# Substitutions in a Minibinder Against a UbiC Transcription Regulator-Associated Protein

The target was a UbiC transcription regulator-associated domain-containing protein from Actinomycetes.

Target sequence: MGAHRGPGSDEVWERARTVRDEGTPTHTLTSYYRPEHVDGTPLVDDTPGTANPGGGFAVLTAQGLEPHHMTETIRSRMPTPDERTKLELPAGEPVMVLHRTTYTESGTPVEFARGIHAASRFSWTYSFELPE

Starting binder sequence: KKKKKKKIEIELEFYYYKFYYYLKKNGGGDGNLKLLDAFDQMMEASLAKLRAQAIALAMLLLLLDFDDDDDDDDDDYEIEITIKYKFHPMAAAQ

Modelled complex:
């Protein structure tokens, strides 16, 4: 049973993962949970050999901590060397840094997460006329 | 050289299918990690699509709002996009 300390907390559960699309990393996602919210759930099962059991939203809901609203803040910057290596980024490619806090309806924070996203590995298309 | 900060706030409504929640909460999955994982992957994928749309809109608004043509060449700027999601479970216990 592992416990990891996060910023500004005595003890938190940390769950870190790299998300890939067809073998190519797209982002990392690190989620933090308060132990009193997740102890005894599959989320904190660190048994070796266990497949990535996702689970933050499902576990929180099963604990009666249903996500109700969420705030994400996204900033861009150049990656650190470790981020470049982990995401297999070419030189000069920036990252988007995402911080996320999820709340219950009563406003209880139940997850904090940080994502580091490869900026070039998704695309979107948008068209419109500019107003005069 | 100075940093410019531009902040954009976008509010989104996030609708999701609560059927998996109900099944897991009532023991329908029996601690079935595959169902928990599938649900969370669906939630994250849906959020990722909304996030991408919000980022695209935010970048577009930046282009429209601040054609900072009079900015000096080497601006280091920070763009902060805030997305507020309100979650709307769509009950599926049918």
């Amino acid at each position: 049973m592992g416990a990891h300390r996060g910023p500004g907390s005595d003890e938190v559960w940390e769950r870190a993962r790299t998300v890939r699309d067809e073998g190519t990393p797209t982002h990392t996602l690190t989620s933090y949970y308060r132990p009193e919210h997740v102890d005894g759930t599959p989320l904190v099962d660190d048994t070796p050999g266990t497949a990535n059991p996702g689970g933050g939203f499902a576990v929180l809901t099963a604990q009666g901590l249903e996500p109700h609203h969420m705030t994400e803040t996204i900033r861009s910057r150049m990656p650190t060397p470790d981020e470049r290596t982990k995401l297999e980024l070419p030189a000069g490619e920036p990252v988007m840094v995402l911080h996320r806090t999820t709340y219950t309806e009563s406003g209880t924070p139940v997850e904090f997460a940080r994502g580091i996203h490869a900026a070039s590995r998704f695309s979107w298309t948008y068209s419109f006329e500019l107003p005069e | 050289k100075k940093k410019k900060k531009k902040k954009i706030e976008i509010e989104l409504e996030f609708y999701y299918y609560k059927f998996y929640y109900y099944l897991k909460k009532n023991g329908g999955g029996d601690g079935n990690l595959k169902l928990l994982d599938a649900f969370d992957q669906m939630m994250e994928a849906s959020l990722a699509k909304l996030r991408a749309q919000a980022i695209a809109l935010a970048m577009l608004l930046l282009l429209l709002d601040f054609d900072d043509d009079d900015d000096d060449d080497d601006d280091d700027y920070e763009i902060e996009i805030t997305i507020k999601y309100k979650f709307h479970p769509m009950a599926a216990a049918q």

All structures and outcomes below were computed from predicted complexes, and none was measured.

## Round 1. D40M and E44N

When D40M and E44N were modeled together in the binder's second helix, the complex was greatly destabilized relative to the starting design, the first reference. Asp40 had hydrogen-bonded to the target backbone at Gly56, Phe57 and Ala58, while Glu44 had packed against target Phe57 and formed a salt bridge with Arg100. The variant lacked both carboxylates and could not be placed reliably. This round did not separate the two losses.

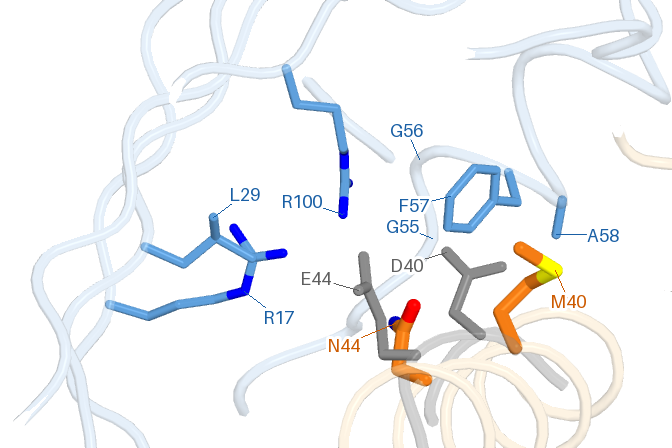
D40M and E44N overlaid on the earlier pose near target Gly56, Phe57, Ala58 and Arg100, with old side chains gray, new ones orange and target residues blue. Here and below, any dashes link polar atoms that lie close in one sampled model; the description keeps to bonds found in a majority of the models.

## Round 2. Y85P

Predicted binding after Y85P, in the binder's second strand, was sharply reduced. Tyr85 had paired its backbone with target Met70, packed on Met70 and Glu72, and hydrogen-bonded to Glu72. Proline lacks both the ring hydroxyl and the backbone amide hydrogen, so it plausibly broke the strand pairing. No dependable pose emerged.

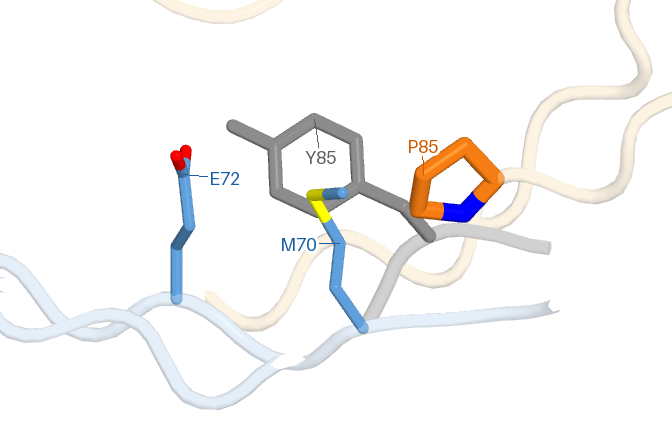
Y85P beside target Met70 and Glu72.

## Round 3. M43A

The consequence of M43A, in the second helix, was a loss of predicted stability. Met43 had rested against target Phe57, whereas alanine made no consistent contact, and binder Leu36 and Phe39 also lost packing. A methyl group was probably too short to cover the aromatic ring.

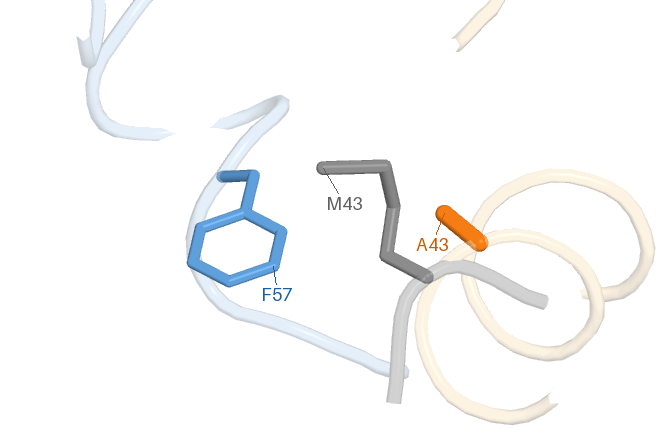
M43A beside target Phe57.

## Round 4. F19L

Following F19L, in the binder's first helix, the complex was predicted to be more stable. Phe19 had made no persistent target contact, but leucine packed against target Ala58, although binder Leu36 lost its contact with target Pro42. The smaller, branched side chain may have fitted this surface better than a rigid ring. The variant became the reference.

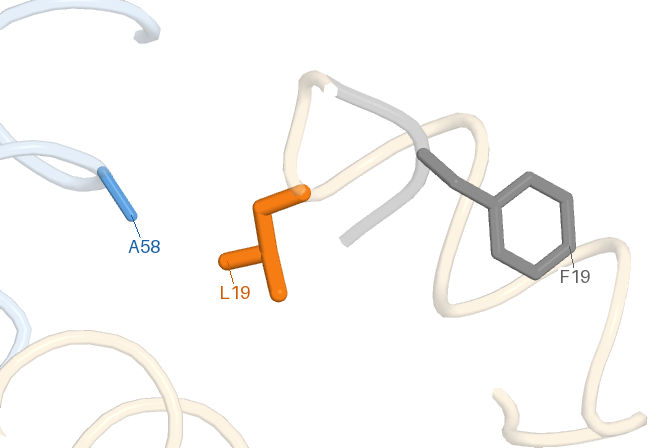
F19L near target Ala58, with the old binder overlaid on the new pose.

## Round 5. I55A and T82D

Carrying I55A and T82D, the binder was predicted to bind far more weakly than the reference. Ile55, in the second helix, had packed against target Ile74, Phe122 and Trp124, and Thr82, in the second strand, against target Thr73. The variant had no credible pose. Lost hydrophobic bulk, the poor strand propensity of aspartate, or both could have been responsible.

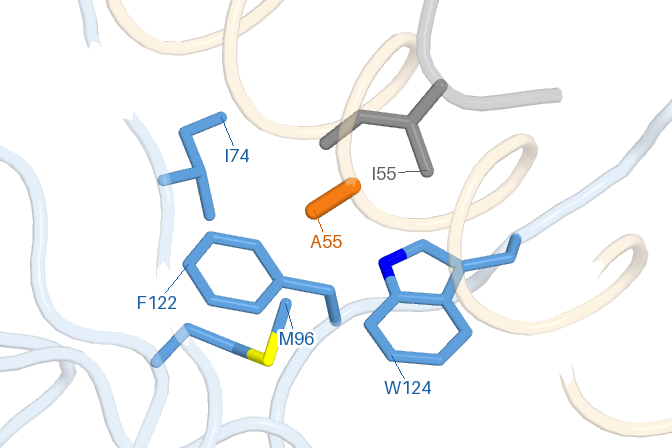
I55A among target Ile74, Met96, Phe122 and Trp124.

## Round 6. L36M and F39Y

When L36M and F39Y were modeled in the second helix, the complex was stabilized. Both positions packed against target Ala58 before and after, so the contacts did not explain the gain. Methionine's flexibility or tyrosine's added hydroxyl might have helped, but neither substitution was tested alone. Both joined F19L in the new reference.

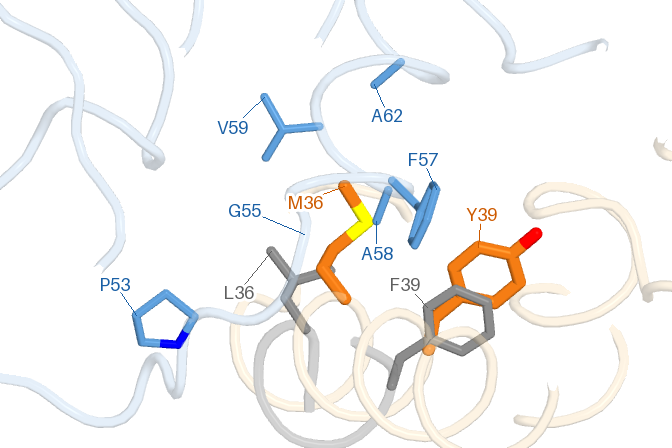
L36M and F39Y near target Phe57, Ala58, Val59 and Ala62.

## Round 7. Y15P and L62A

Binding after Y15P and L62A was predicted to be much weaker. Neither position, in the binder's first strand and second helix respectively, held a steady target contact before or after, yet binder Phe87 lost its packing on target Phe57. The damage was presumably indirect, since proline can distort a strand and alanine can leave a gap in a fold.

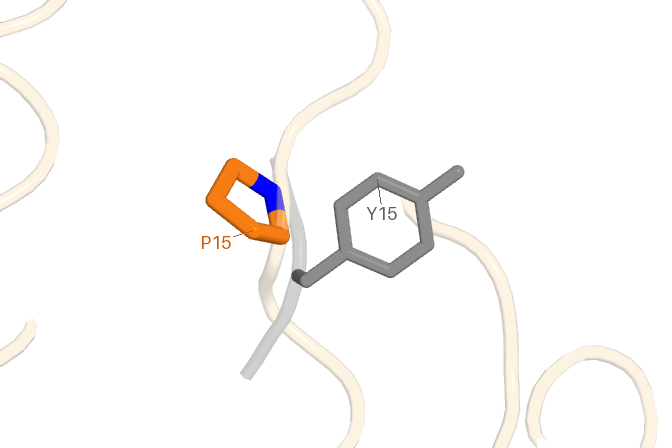
Y15P, with no target residue near enough to be drawn.

## Round 8. K5E and D40N

K5E and D40N together made essentially no difference to predicted complex formation. In the binder's first strand, Glu5 formed a salt bridge with target Arg75, where lysine had made no lasting contact. Asn40 hydrogen-bonded to the target backbone at Gly56 and Phe57, rather than Phe57 and Ala58, apparently preserving part of aspartate's role. The reference was retained.

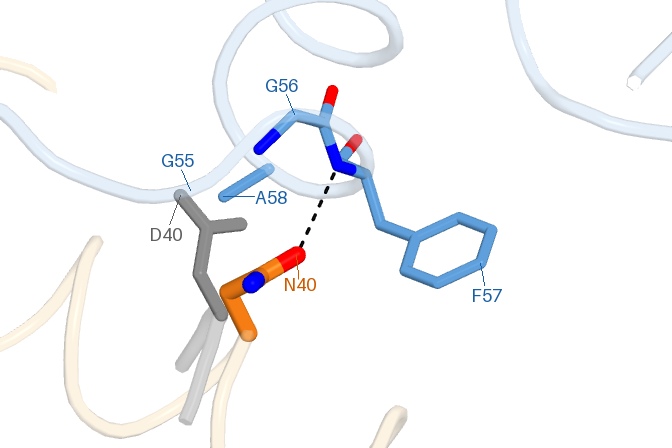
D40N beside target Gly55, Gly56, Phe57 and Ala58.

## Round 9. D40N and K86V

Following D40N and K86V, the modeled complex was far less stable. Asn40 kept the hydrogen bonds to the backbone of target Phe57 and Ala58 but lost its packing on Gly56 and Phe57. In the second strand, Lys86 had lain against target His68, whereas valine only grazed His68 and His69. Because D40N had been tolerated in round 8, the shorter valine, or the combination, was the likelier cause.

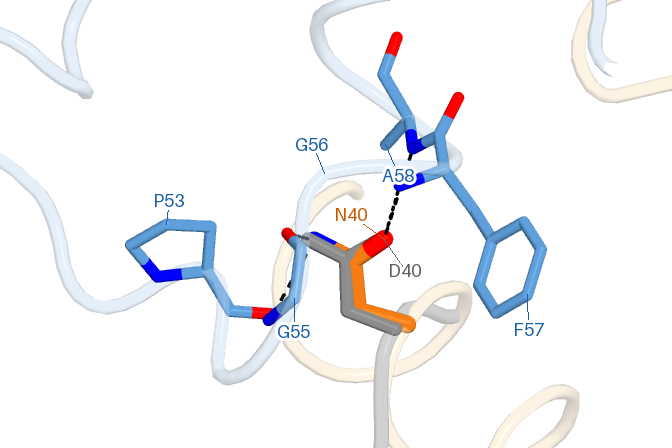
D40N near target Pro53 and Gly55 through Ala58.

## Round 10. R51A and K84L

With R51A and K84L, the binder was expected to bind more weakly than the reference. Arg51, in the second helix, had formed a salt bridge with target Glu72 and packed on Ile74 and Leu98, despite the nearby positive charge of target Arg100. Alanine kept none of these contacts. Leu84 gained packing on target His69, but binder Thr82 and Lys86 lost theirs along the same target strand. Removing the arginine was a plausible cause, though it was not isolated.

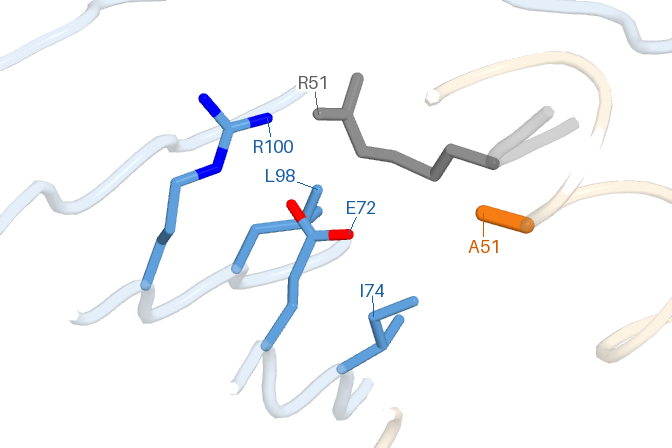
R51A beside target Glu72, Ile74, Leu98 and Arg100.

## Round 11. D37A and K86Q

When D37A and K86Q were modeled, the complex was essentially unaffected. In the second helix, position 37 exchanged packing on target Asn52 for packing and a backbone hydrogen bond with Pro53. Gln86 hydrogen-bonded to target His68, suggesting that a long polar side chain could stand in for lysine. Neither substitution was kept.

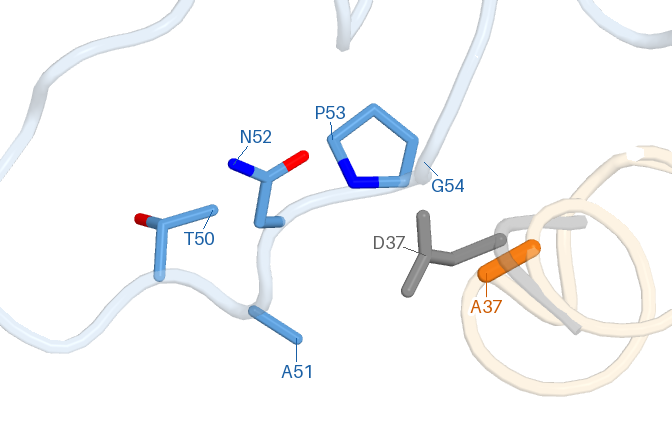
D37A beside the target loop containing Asn52, Pro53 and Gly54.

## Round 12. I55V

Predicted binding after I55V was about the same. Valine gave up isoleucine's contact with target Ile74 but stayed against Trp124 and reached Phe122. This hydrophobic patch appeared to tolerate a side chain one carbon smaller.

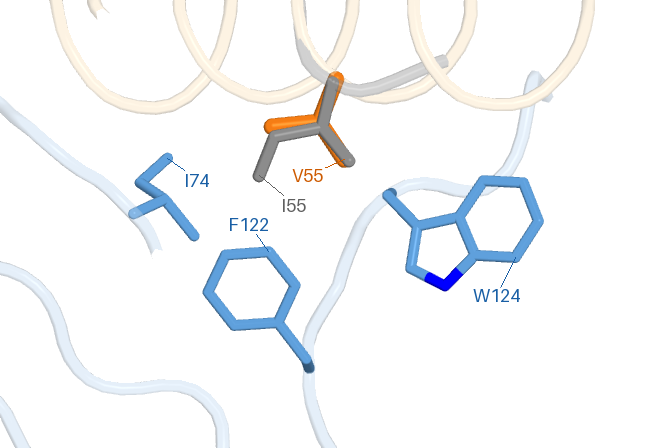
I55V among target Ile74, Phe122 and Trp124.

## Round 13. D37A

D37A alone had no appreciable consequence for the predicted complex. Alanine scarcely reached target Asn52, against which aspartate had packed, and the Pro53 contacts of round 11 did not recur. The aspartate side chain therefore seemed dispensable.

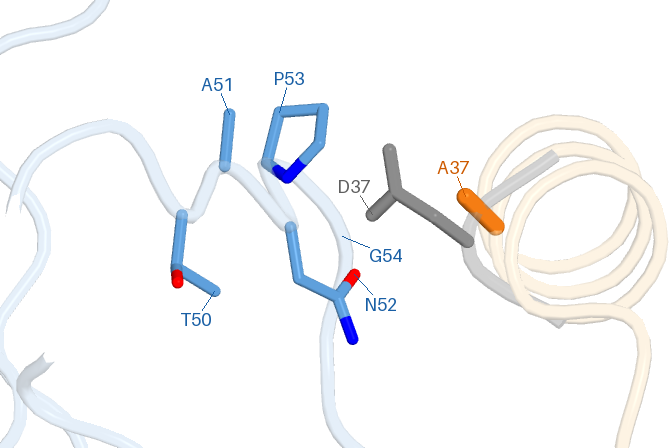
D37A near target Ala51, Asn52 and Pro53.

## Round 14. D76E

Following D76E, the modeled complex was about equally stable. The position lay in a binder loop, and neither residue engaged the target consistently. Lengthening the side chain while keeping its charge would be expected to matter little there.

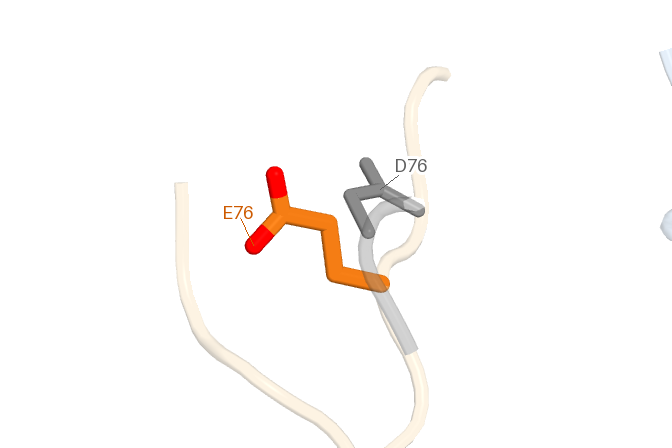
D76E, with no target residue within drawing range.

## Round 15. F87Y

Carrying F87Y, the binder was predicted to be a much weaker partner than the reference. Phe87, in the second strand, had packed against target Phe57 and Pro67 through Met70, and paired its backbone with His68. Tyrosine kept most of the packing but lost the Pro67 contact and the backbone hydrogen bond. The site probably could not accommodate the hydroxyl without displacing the strand.

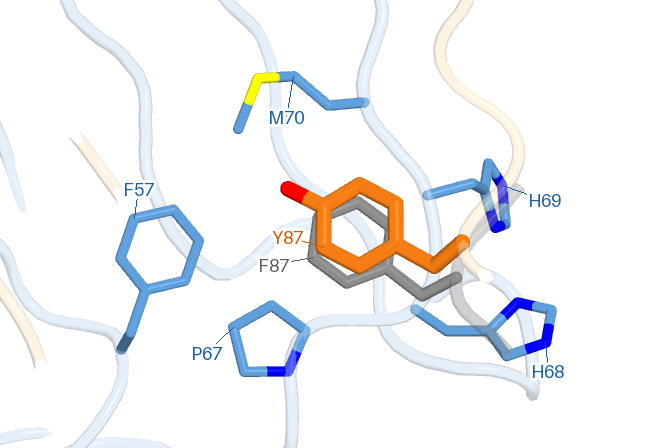
F87Y among target Phe57, Pro67, His68, His69 and Met70.

## Round 16. K5E

When K5E was modeled alone, stability was largely unchanged. The salt bridge with target Arg75 formed again, while binder Gln53 gained packing on target Tyr126 and binder Lys86 lost it on target His68. The new charge pair brought no net benefit, so it was unlikely to have masked a large cost of D40N in round 8.

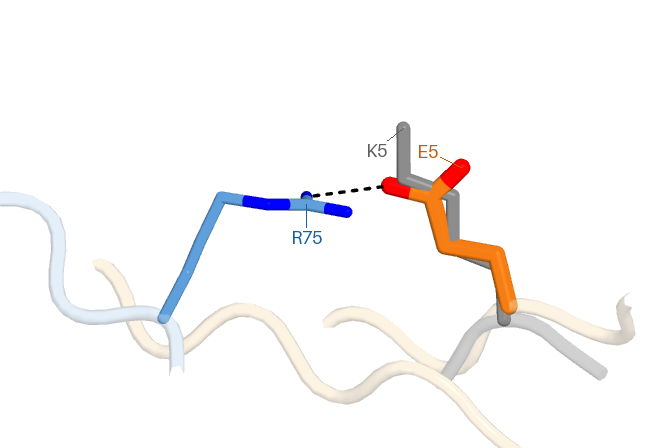
K5E beside target Arg75.

## Round 17. I55M

Binding after I55M was predicted to remain much as before. Methionine packed on target Ile74 and Trp124, just as isoleucine had. Together with I55V, this suggested that the patch accepted medium-sized hydrophobic side chains of different shapes.

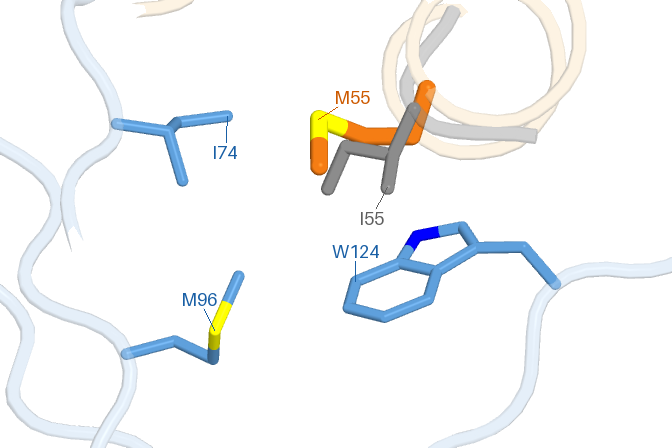
I55M among target Ile74, Met96 and Trp124.

## Round 18. D40M

D40M alone produced a large loss of predicted stability. Asp40 had hydrogen-bonded to the backbone of target Phe57 and Ala58, at the start of a helix, where exposed amide groups favor an oxygen acceptor. Asparagine could supply one but methionine could not, which may explain why no reliable pose was found. D40M could thus have accounted for the round 1 result by itself.

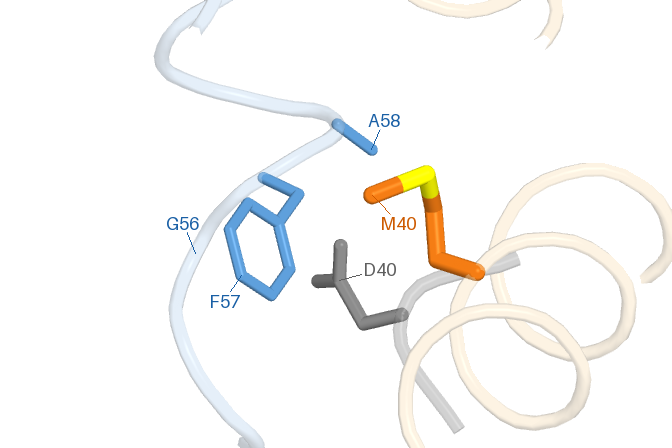
D40M overlaid on the earlier pose beside target Gly56, Phe57 and Ala58.

## Round 19. M36I and L47F

Following M36I and L47F, both in the second helix, the predicted complex was less stable. Ile36 still packed on target Ala58, and Phe47 on target Phe57 and Met70, but binder Glu44 lost its contact with Phe57. The larger ring may have crowded that site, or the β-branched isoleucine may have suited the helix less well. The two effects were not separated.

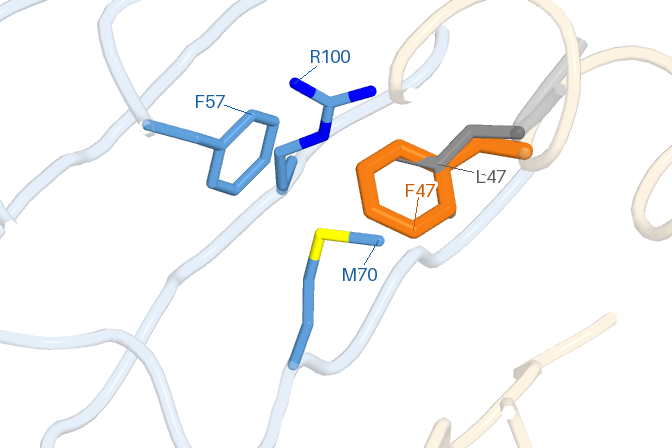
L47F beside target Phe57, Met70 and Arg100.

## The final design and the target's preferences

The best design was the reference established in round 6. It carried F19L, L36M and F39Y, and was predicted to bind far better than the starting design, with a confidently modeled interface.

Final binder sequence: KKKKKKKIEIELEFYYYKLYYYLKKNGGGDGNLKLMDAYDQMMEASLAKLRAQAIALAMLLLLLDFDDDDDDDDDDYEIEITIKYKFHPMAAAQ

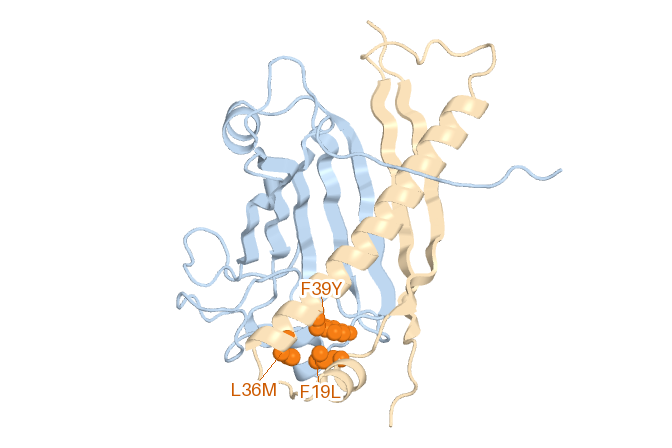
The final complex, with the target pale blue, the binder pale orange and side chains that differ from the start shown as orange spheres.

The predictions favored a binder that enclosed target Phe57 and Ala58. All three retained substitutions, Leu19, Met36 and Tyr39, packed on Ala58. Binder Met43, Leu47 and Phe87 supplied hydrophobic cover for Phe57, and position 40 needed a short hydrogen-bond acceptor for the adjoining target backbone. Aspartate was the safer choice, since asparagine was tolerated in only one of two pairings.

The predictions also favored an intact second strand, paired through binder Ile81, Ile83, Tyr85 and Phe87 with target Ile74, Glu72, Met70 and His68. Lysine or glutamine suited binder position 86, and isoleucine, valine or methionine at binder position 55 served the patch around target Trp124. Binder Glu44 and Arg51 provided charges complementary to target Arg100 and Glu72, although neither was tested alone. The substitutions at binder positions 5, 37 and 76 made little difference.

The clearest changes to avoid were methionine at binder position 40, alanine at 43, proline at 85 and tyrosine at 87. Y15P, L62A, I55A, T82D, K86V, R51A, K84L, M36I and L47F were disfavored only in pairs, so their individual costs remained uncertain.